# Redesigning an antibody against a DUF1934 protein

The target is a DUF1934 family protein from Erysipelotrichaceae.

Target sequence: MTPFIVLKDLTNDEVVYEGEGTIRTQGGLQVIEFGGKDGAFRYSFDDRHCEITSRQEVTVHLNVGLDPVSHGWIDTPYGRIDVETFTKKYEIQNNVVEVAYTLSLHGNEQLFHFKLEIQEKE

Starting antibody Fv, numbered sequentially along each chain: VH: QVQLVQSGSELKKPGASVKVSCKASGYNITKYSMNWVRQAPGQGLEWMGWIDTKAGKPTYAQGFTGRFVFSLDTSVSTAYLQISSLKAEDTAVYYCARQEDVPLSRLLYIHVMDVWGQGTTVTVSS VL: DIQMTQSPSTLSASVGDRVTITCRASQSYELFLAWYQQKPGKAPKLLIYKASTLQSGVPSRFSGSGSGTEFTLTISSLQPDDFATYYCQQELFFLFTFGQGTKLEIK

Modelled complex:
């Protein structure tokens, strides 16, 4: 199945990705991959939890979901940096995954708000 | 041309207050967060914190959570630093600096201070 | 918090010299460092971000390198206009800790 994926950054009001991706079910989780050379994304999720991976110059791994306090990390060529996540919104409705969360390190944080839309090609 | 223009030098007595302005021109102030940096005479740069110019929410570095207030007036494209109950140790040059967000991935940004105001000297003496 | 330690504190050099300034972080962060130049009486100016990327308008004699806990700023052939104090800064998640500065004096 070749779904059409739209990832929107709601903080900056822009489309981050628009194009084909893949969907599969693995161990009771939905796994969606997209992005290719310029920034691969992987969402692995169910109704309570989502693991998000993004790879570009570094690879960012995040855990978000209904349990708001969680763990993430950044893989770099020189080592791993651990971060904390705090989920502010996790909603799945009508093939849309909407996540708002903070990443924090040493008491400082960044806020992110993304909307992942999944459309089936017909 | 993008620039930040700060208010002029201030001479104050201990116990007074001061409000430093930082006027942005050449860009929309709500698109970039604003940092404040202090430099005491003969000393290095010290980050004081920043204000999220979209939400108007300040964040203060450790040591700046009391007498220092960041604020914003988007109608005149100006950020402000207010220092109350001035002490001699507040004598310094105060800079505003625009934050540029640079992606490392689509889920992670770093932040640099790409445009600086000319600085405002605040002198506190009896 | 992250401590940024610069060395040397003061460096004297002649026009034409190759100059290297070092910044050491107390924890390992390899992509998250900026360098700023400050001339007397002036505001700082961004030179380098992400450890090695030159800001637009910065002369090519400036370069940055490093990884982990140790980063360097190099001026390949020192010019009179390069007399200034140089600061490194951590850039990740508003961990904007500056190094104490390196004053570069022209002989």
């Amino acid at each position: 199945m070749t779904p059409f994926i739209v990832l929107k950054d709601l903080t900056n009001d822009e489309v981050v990705y628009e194009g084909e991706g893949t969907i599969r079910t693995q161990g009771g989780l939905q796994v969606i991959e997209f992005g290719g050379k310029d920034g691969a994304f992987r969402y692995s999720f169910d109704d309570r939890h989502c693991e998000i991976t993004s790879r570009q110059e570094v690879t960012v791994h995040l855990n978000v979901g209904l349990d708001p306090v969680s763990h993430g990390w950044i893989d770099t060529p020189y080592g791993r940096i651990d971060v904390e996540t705090f989920t502010k919104k996790y909603e799945i409705q009508n093939n849309v995954v909407e996540v708002a969360y903070t990443l924090s390190l040493h008491g400082n944080e960044q806020l992110f708000h993304f909307k992942l839309e999944i459309q089936e090609k017909e | 041309q993008v620039q930040l223009v700060q208010s002029g030098s201030e001479l104050k007595k201990p116990g007074a207050s001061v409000k430093v302005s930082c006027k942005a021109s050449g860009y929309n102030i709500t698109k970039y967060s604003m940092n404040w940096v202090r430099q005491a005479p003969g000393q290095g740069l010290e980050w004081m914190g920043w204000i999220d110019t979209k939400a108007g929410k300040p964040t203060y570095a450790q040591g700046f959570t009391g007498r220092f207030v960041f604020s914003l007036d988007t109608s005149v494209s100006t950020a402000y630093l207010q220092i109350s109950s001035l002490k001699a140790e507040d004598t310094a040059v105060y800079y505003c600096a625009r934050q540029e967000d640079v992606p490392l991935s689509r889920l992670l940004y770093i932040h640099v201070m790409d445009v600086w105001g000319q600085g405002t000297t605040v002198t506190v003496s009896s | 918090d992250i401590q940024m330690t610069q060395s040397p504190s003061t460096l004297s050099a002649s026009v034409g010299d190759r100059v290297t300034i070092t910044c050491r972080a107390s924890q390992s962060y390899e992509l998250f460092l900026a360098w700023y130049q400050q001339k007397p009486g002036k505001a700082p100016k961004l030179l380098i971000y992400k450890a090695s990327t030159l800001q637009s308008g910065v002369p090519s004699r400036f370069s940055g390198s490093g990884s982990g806990t140790e980063f360097t700023l190099t001026i390949s052939s020192l010019q009179p206009d390069d007399f200034a104090t140089y600061y490194c800064q951590q850039e990740l998640f508003f961990l904007f800790t500056f190094g104490q500065g390196t004053k570069l004096e022209i002989k």

All structures and outcomes here are computed predictions, untested by experiment.

## Round 1: heavy K54E and light F93Y

Q: What happens with heavy K54E in CDR-H2 and light F93Y in CDR-L3?

A: The pair comes out far behind in the prediction, with no reliable pose. In the parent, the starting design, heavy K54 hydrogen-bonds to the backbone of target T11, while light F93 rests on a largely hydrophobic patch including target I74, V83, L103 and L105. Reversing the charge may break that bond, and tyrosine's hydroxyl may be hard to bury. Either could be responsible.

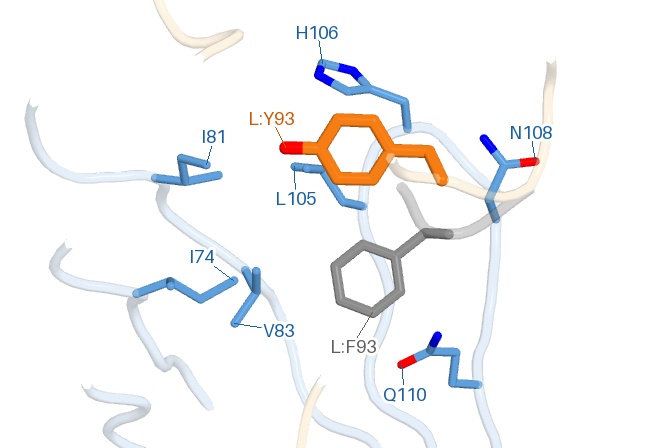
Light F93Y near target I74, V83 and L105, with the old side chain gray, the new one orange and target residues blue. Dashes in these pictures mark polar contacts in a single prediction; a bond that most other predictions lack is treated as absent in the text.

## Round 2: light E30P

Q: How does light E30P in CDR-L1 fare?

A: Predicted binding is essentially unchanged. The glutamate only grazes target Y78, whereas proline packs along the target from Y78 to I81. Meanwhile heavy K54 loses its bond to target T11 and heavy L107 leaves target L62. The gains and losses may cancel, and the parent stays.

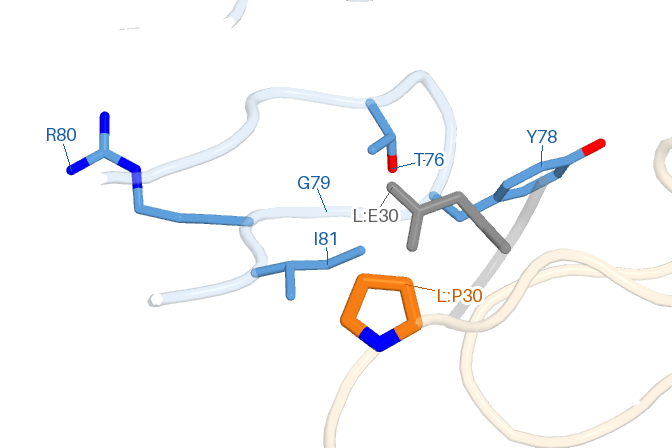
Light E30P beside target Y78, G79, R80 and I81, with the old binder laid onto the new pose.

## Round 3: heavy Y109D

Q: What does heavy Y109D do in CDR-H3?

A: The modelled interaction gets weaker, and the antibody's placement becomes uncertain. Heavy Y109 packs against target F112 and makes a backbone hydrogen bond to target Q110. Aspartate has the same backbone, but probably suffers from putting a small, charged group where an aromatic ring meets a hydrophobic surface.

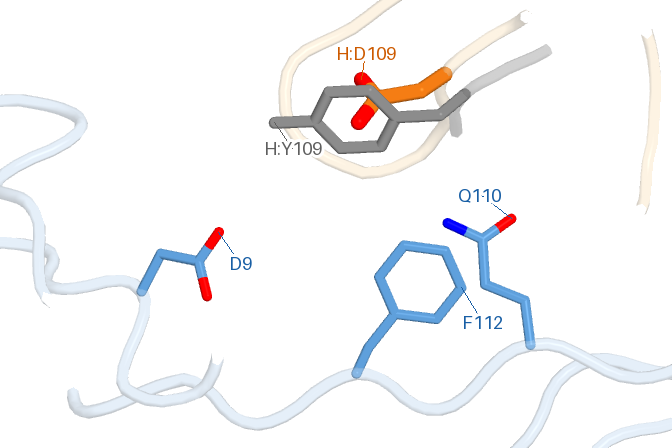
Heavy Y109D with target D9, Q110 and F112.

## Round 4: heavy S105I and light Q27T

Q: What comes of pairing heavy S105I in CDR-H3 with light Q27T in CDR-L1?

A: Together they are predicted to weaken binding sharply, and no dependable pose emerges. Heavy S105 brushes target S54, Q56, V58 and V60, while light Q27 just reaches target H106. A branched isoleucine might crowd the turn around target Q56, but such faint contacts explain little.

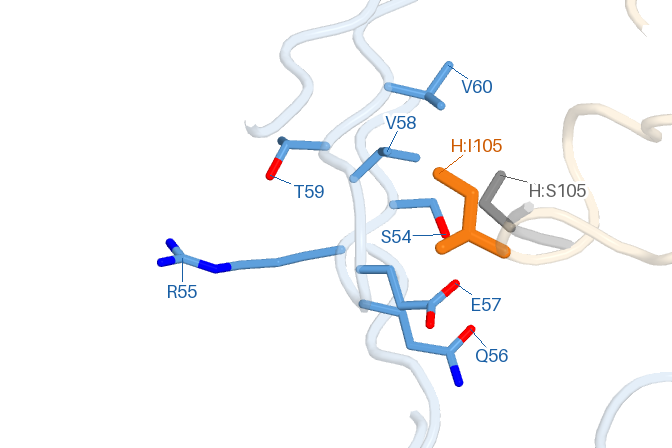
Heavy S105I beside the target stretch from S54 to V60.

## Round 5: heavy L108F

Q: How does heavy L108F in CDR-H3 compare with the parent?

A: It comes out ahead in the prediction. Leucine packs against target V60 and I74, while phenylalanine keeps I74 and reaches I81 instead. Light F32 and L92 also gain contact with target Y78 and I81, respectively, although heavy L107 loses target I52 and L62. The broad ring plausibly fills the hydrophobic space beside the light chain better. Heavy L108F joins the parent.

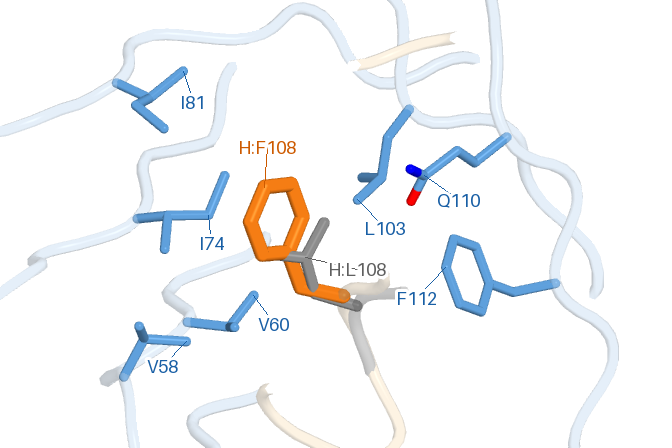
Heavy L108F among target V60, I74 and I81.

## Round 6: heavy S105R and heavy F108I

Q: What if CDR-H3 takes both heavy S105R and heavy F108I?

A: The modelled interaction gets much weaker, with no convincing arrangement of the complex. Heavy S105 now lies against target Q56, where arginine would need far more room. Isoleucine gives up the ring that spans target I74 and I81. Both are plausible costs, and this round cannot separate them.

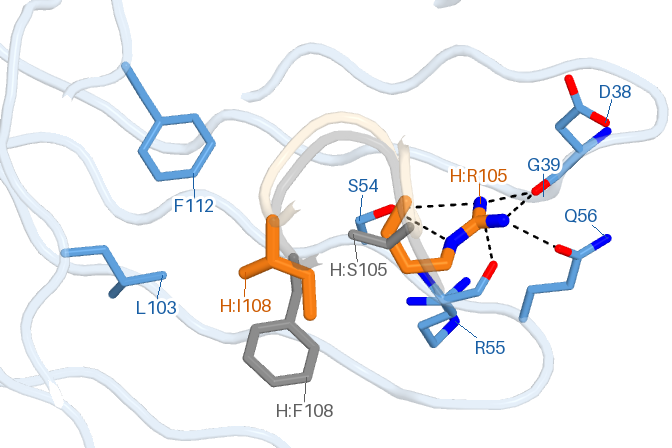
Heavy S105R and F108I with target S54, R55, Q56, L103 and F112.

## Round 7: heavy F108L and light K50E

Q: Where does heavy F108L lead when combined with light K50E in CDR-L2?

A: This variant falls far behind in the prediction and has no trustworthy pose. Heavy F108L undoes round 5, removing the ring from target I74 and I81. Light K50E turns a salt bridge with target E57 into a meeting of like charges. Since the starting design does dock with that leucine, the charge reversal is the likelier reason the pose is lost.

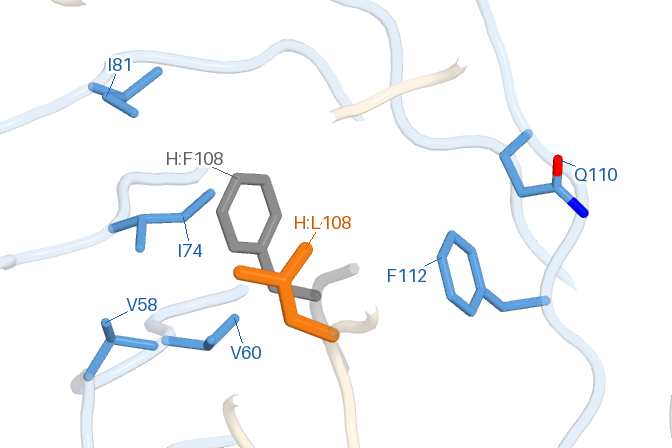
Heavy F108L near target V60, I74 and I81.

## Round 8: heavy F108N and light Y29M

Q: What is the effect of heavy F108N with light Y29M in CDR-L1?

A: Predicted binding weakens greatly, and the model cannot place the antibody with confidence. Asparagine offers a polar amide to hydrophobic target I74 and I81. Light Y29 packs against target L105 and H106 and hydrogen-bonds to the latter, which methionine is poorly equipped to do. Losing either ring could matter.

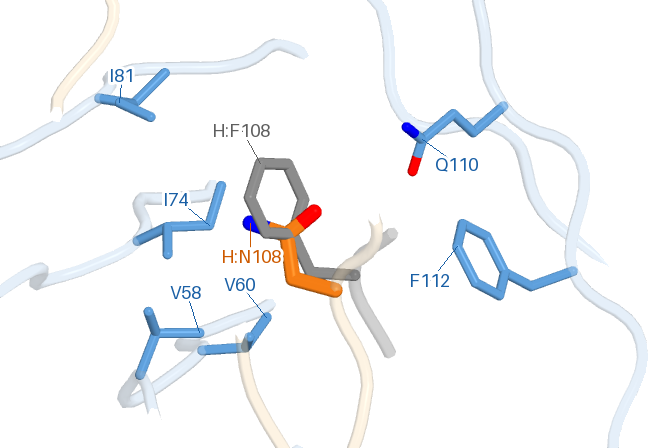
Heavy F108N near target I74 and I81, with the variant laid onto the earlier design's pose.

## Round 9: heavy S105E

Q: How does heavy S105E do on its own?

A: It comes out far behind in the prediction. Where serine simply rests against target Q56, glutamate hydrogen-bonds to the target backbone from Q56 to V58 and packs against V60. However, its charge sits close to target E57, and heavy L104 and R106 lose their backbone bonds to target E57 and Q56, respectively. The long acid seems to make its own bonds at its neighbours' expense.

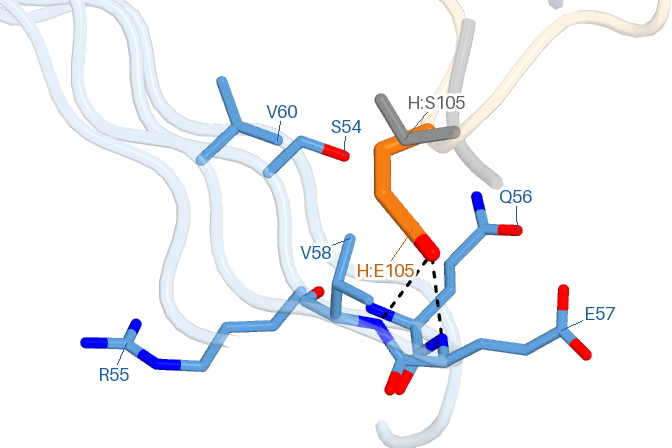
Heavy S105E with target Q56, E57, V58 and V60.

## Round 10: heavy S105K and light L31Q

Q: What follows from heavy S105K plus light L31Q in CDR-L1?

A: The pair is predicted to weaken binding severely, leaving the pose unresolved. Lysine puts another long side chain where serine meets target Q56. Light L31 lies against target Y78, G79 and I81, a surface that probably suits leucine better than polar glutamine. Neither change is isolated here.

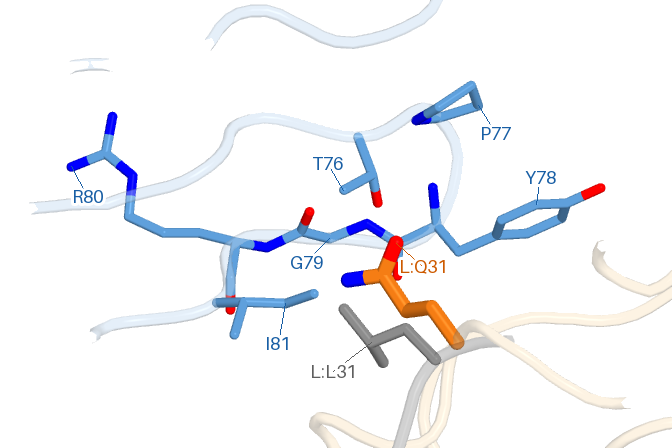
Light L31Q near target Y78, G79 and I81, with the variant laid onto the earlier design's pose.

## Round 11: heavy S105D and heavy L107N

Q: How do heavy S105D and heavy L107N fare together in CDR-H3?

A: The modelled interaction gets stronger. Aspartate goes beyond serine's contact with target Q56, hydrogen-bonding to target S54 and the backbone of R55 and Q56. Heavy L107 packs against target S54, V60 and F114; asparagine keeps V60, trades F114 for L62, and hydrogen-bonds to S54 and Y101.

These short side chains appear to satisfy polar groups without crowding the loop, which could explain why aspartate is accommodated where glutamate is not. The credit belongs to the pair, and both enter the parent.

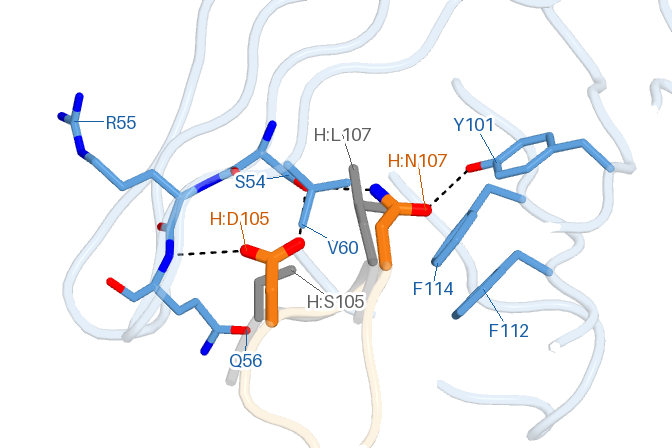
Heavy S105D and L107N with target S54, R55, Q56, V60 and Y101.

## Round 12: heavy Y109S and light F94Y

Q: What happens when heavy Y109S accompanies light F94Y in CDR-L3?

A: The prediction puts this variant far behind. Serine keeps the backbone bond to target Q110 but loses tyrosine's packing against F112. Light residue 94 only skims the region around target E109, before and after. Alongside round 3, this suggests that the ring of heavy Y109 matters, though the light change may contribute.

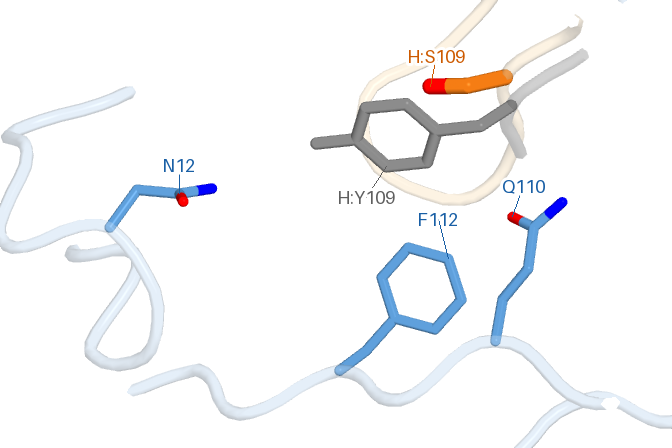
Heavy Y109S with target N12, Q110 and F112.

## Round 13: heavy F108V and light F32M

Q: How does the model respond to heavy F108V and light F32M in CDR-L1?

A: Binding is predicted to weaken considerably. Valine retains phenylalanine's contact with target I74 and adds V60, while methionine meets target T76 and Y78 just as light F32 does. Elsewhere, heavy L104 and D105 lose bonds to the target backbone, and the light chain gains contacts at target Y78. Removing the rings may shift how the antibody sits, even though local contacts survive.

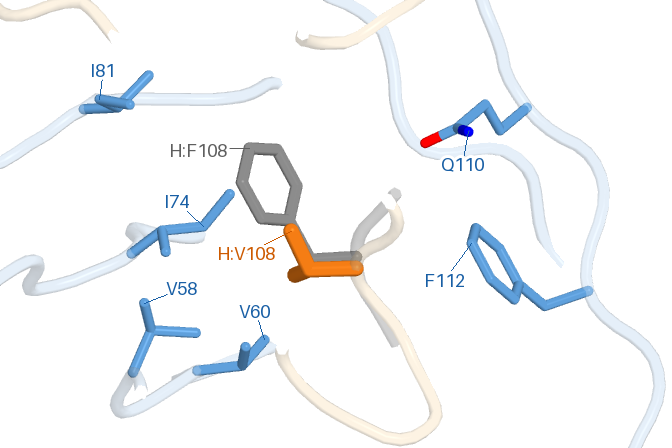
Heavy F108V among target V60, I74 and I81.

## Round 14: heavy L104N

Q: What does heavy L104N do in CDR-H3?

A: The modelled interaction gets far weaker. Leucine packs against target E57 and V58, and its backbone hydrogen-bonds to theirs. Asparagine hardly reaches target Q56 and E57, and neighbouring heavy D105 loses its bonds to the backbone of target R55 and Q56. Leucine's packing probably holds this stretch in position for hydrogen bonding.

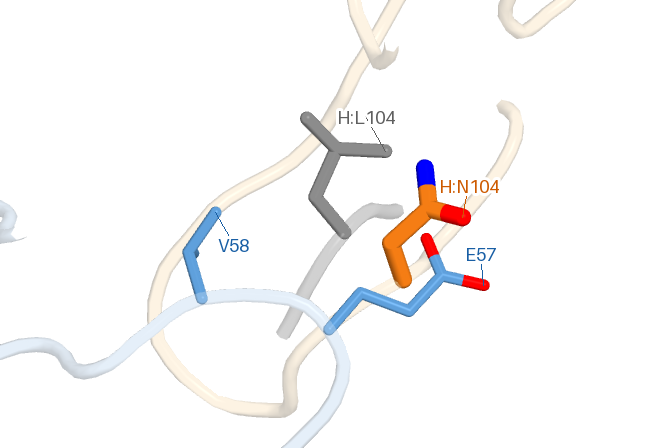
Heavy L104N beside target E57 and V58.

## Round 15: heavy N107W and light Q27T

Q: What results from heavy N107W together with light Q27T?

A: The variant lands far behind in the prediction. Tryptophan keeps asparagine's hydrogen bond to target Y101, drops the one to S54, and reaches hydrophobic residues including L7, F41, Y43 and F114. Yet heavy D105 loses its bonds to the target backbone, and heavy Y109 its bond to target Q110. Light residue 27 makes no lasting contact in either form, so the likelier explanation is that the bulky ring displaces CDR-H3.

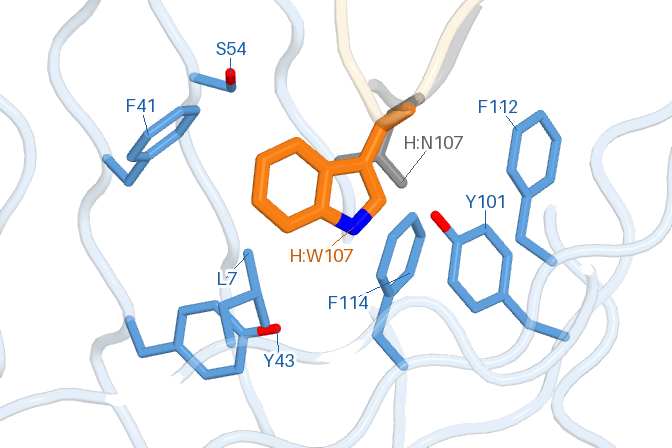
Heavy N107W among target L7, F41, Y43, Y101 and F114.

## Round 16: heavy N107Q and light L31A

Q: How do heavy N107Q and light L31A compare with the parent?

A: They are predicted to weaken binding. Glutamine preserves the hydrogen bonds to target S54 and Y101 but trades packing against V60 for F114. Alanine keeps target I81 while giving up leucine's contacts with Y78 and G79. The cost could lie in the longer amide, the lost light-chain packing or both.

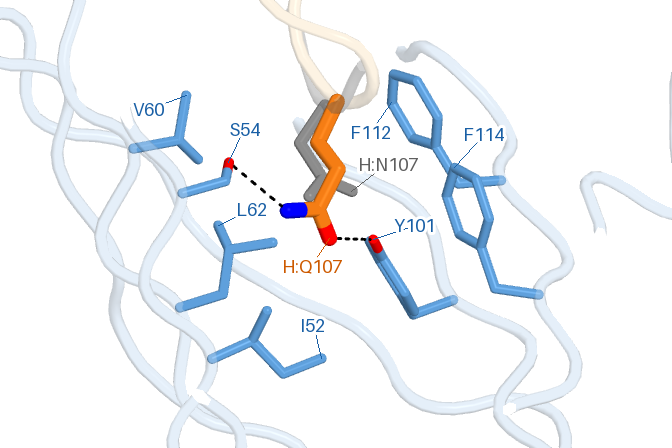
Heavy N107Q with target S54, V60, L62, Y101 and F114.

## Round 17: heavy P103Q and light L92I

Q: What do heavy P103Q in CDR-H3 and light L92I in CDR-L3 do together?

A: The pair comes out ahead in the prediction. Proline scarcely meets target E57, whereas glutamine packs against and hydrogen-bonds to target Q56. Isoleucine keeps leucine's contact with target I81 and adds L105. These polar and hydrophobic matches seem to outweigh losing the backbone bond between heavy R106 and target Q56, and light Y29's hold on target H106. Both changes are kept, with their separate shares unknown.

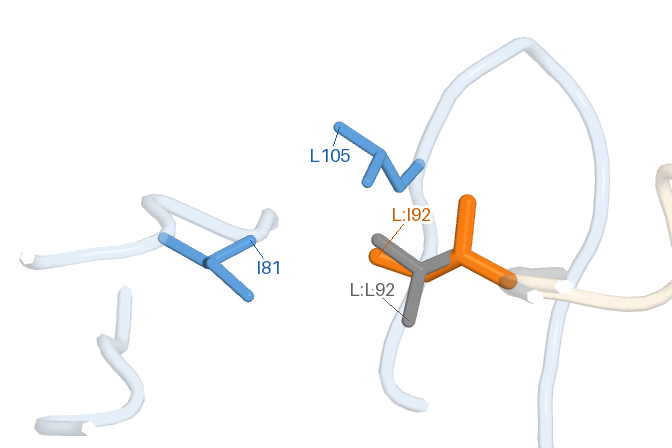
Light L92I with target I81 and L105.

## The resulting design

The best design carries heavy P103Q, S105D, L107N and L108F, plus light L92I. It comes out far ahead of the start in the prediction, with a confidently modelled interface.

Final sequence: VH: QVQLVQSGSELKKPGASVKVSCKASGYNITKYSMNWVRQAPGQGLEWMGWIDTKAGKPTYAQGFTGRFVFSLDTSVSTAYLQISSLKAEDTAVYYCARQEDVQLDRNFYIHVMDVWGQGTTVTVSS VL: DIQMTQSPSTLSASVGDRVTITCRASQSYELFLAWYQQKPGKAPKLLIYKASTLQSGVPSRFSGSGSGTEFTLTISSLQPDDFATYYCQQEIFFLFTFGQGTKLEIK

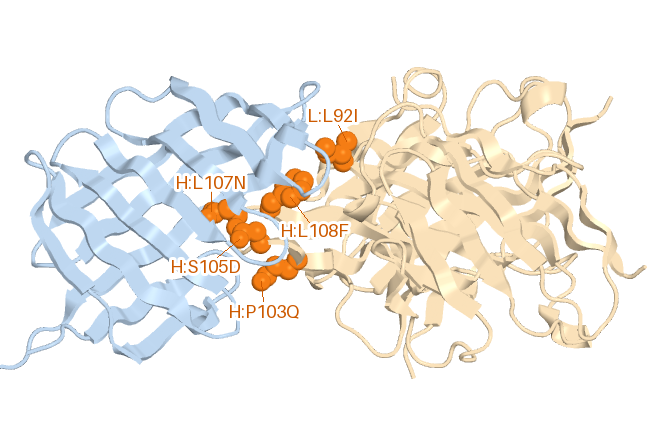
The final complex, with the target pale blue, the binder pale orange and side chains that differ from the start as orange spheres.

## What this target wants from a binder

The predictions favor a CDR-H3 that follows the target from S54 to V60. Hydrophobic heavy L104 supports backbone pairing with target E57 and V58, while the short, polar pair of heavy D105 and N107 bonds to target S54, Y101 and nearby backbone. Heavy Q103 offers an amide to target Q56. Positive charges complement the target's acids, with heavy R106 at E14 and light K50 at E57.

On the hydrophobic surfaces, the predictions favor aromatic heavy F108 against target I74 and heavy Y109 against F112. Light Y29 and I92 cover target I81, and light F93 spreads across V83, L103 and L105, though their individual contributions are not isolated.

The modelled results argue against removing those rings, making heavy 104 polar, placing long side chains at heavy 105 or bulky ones at heavy 107, and reversing the charge at light 50. Several of these warnings rest on paired changes. Above all, extra contacts at one position are predicted to be a poor trade when the surrounding loop loses its hydrogen bonds to the target backbone from R55 to V58.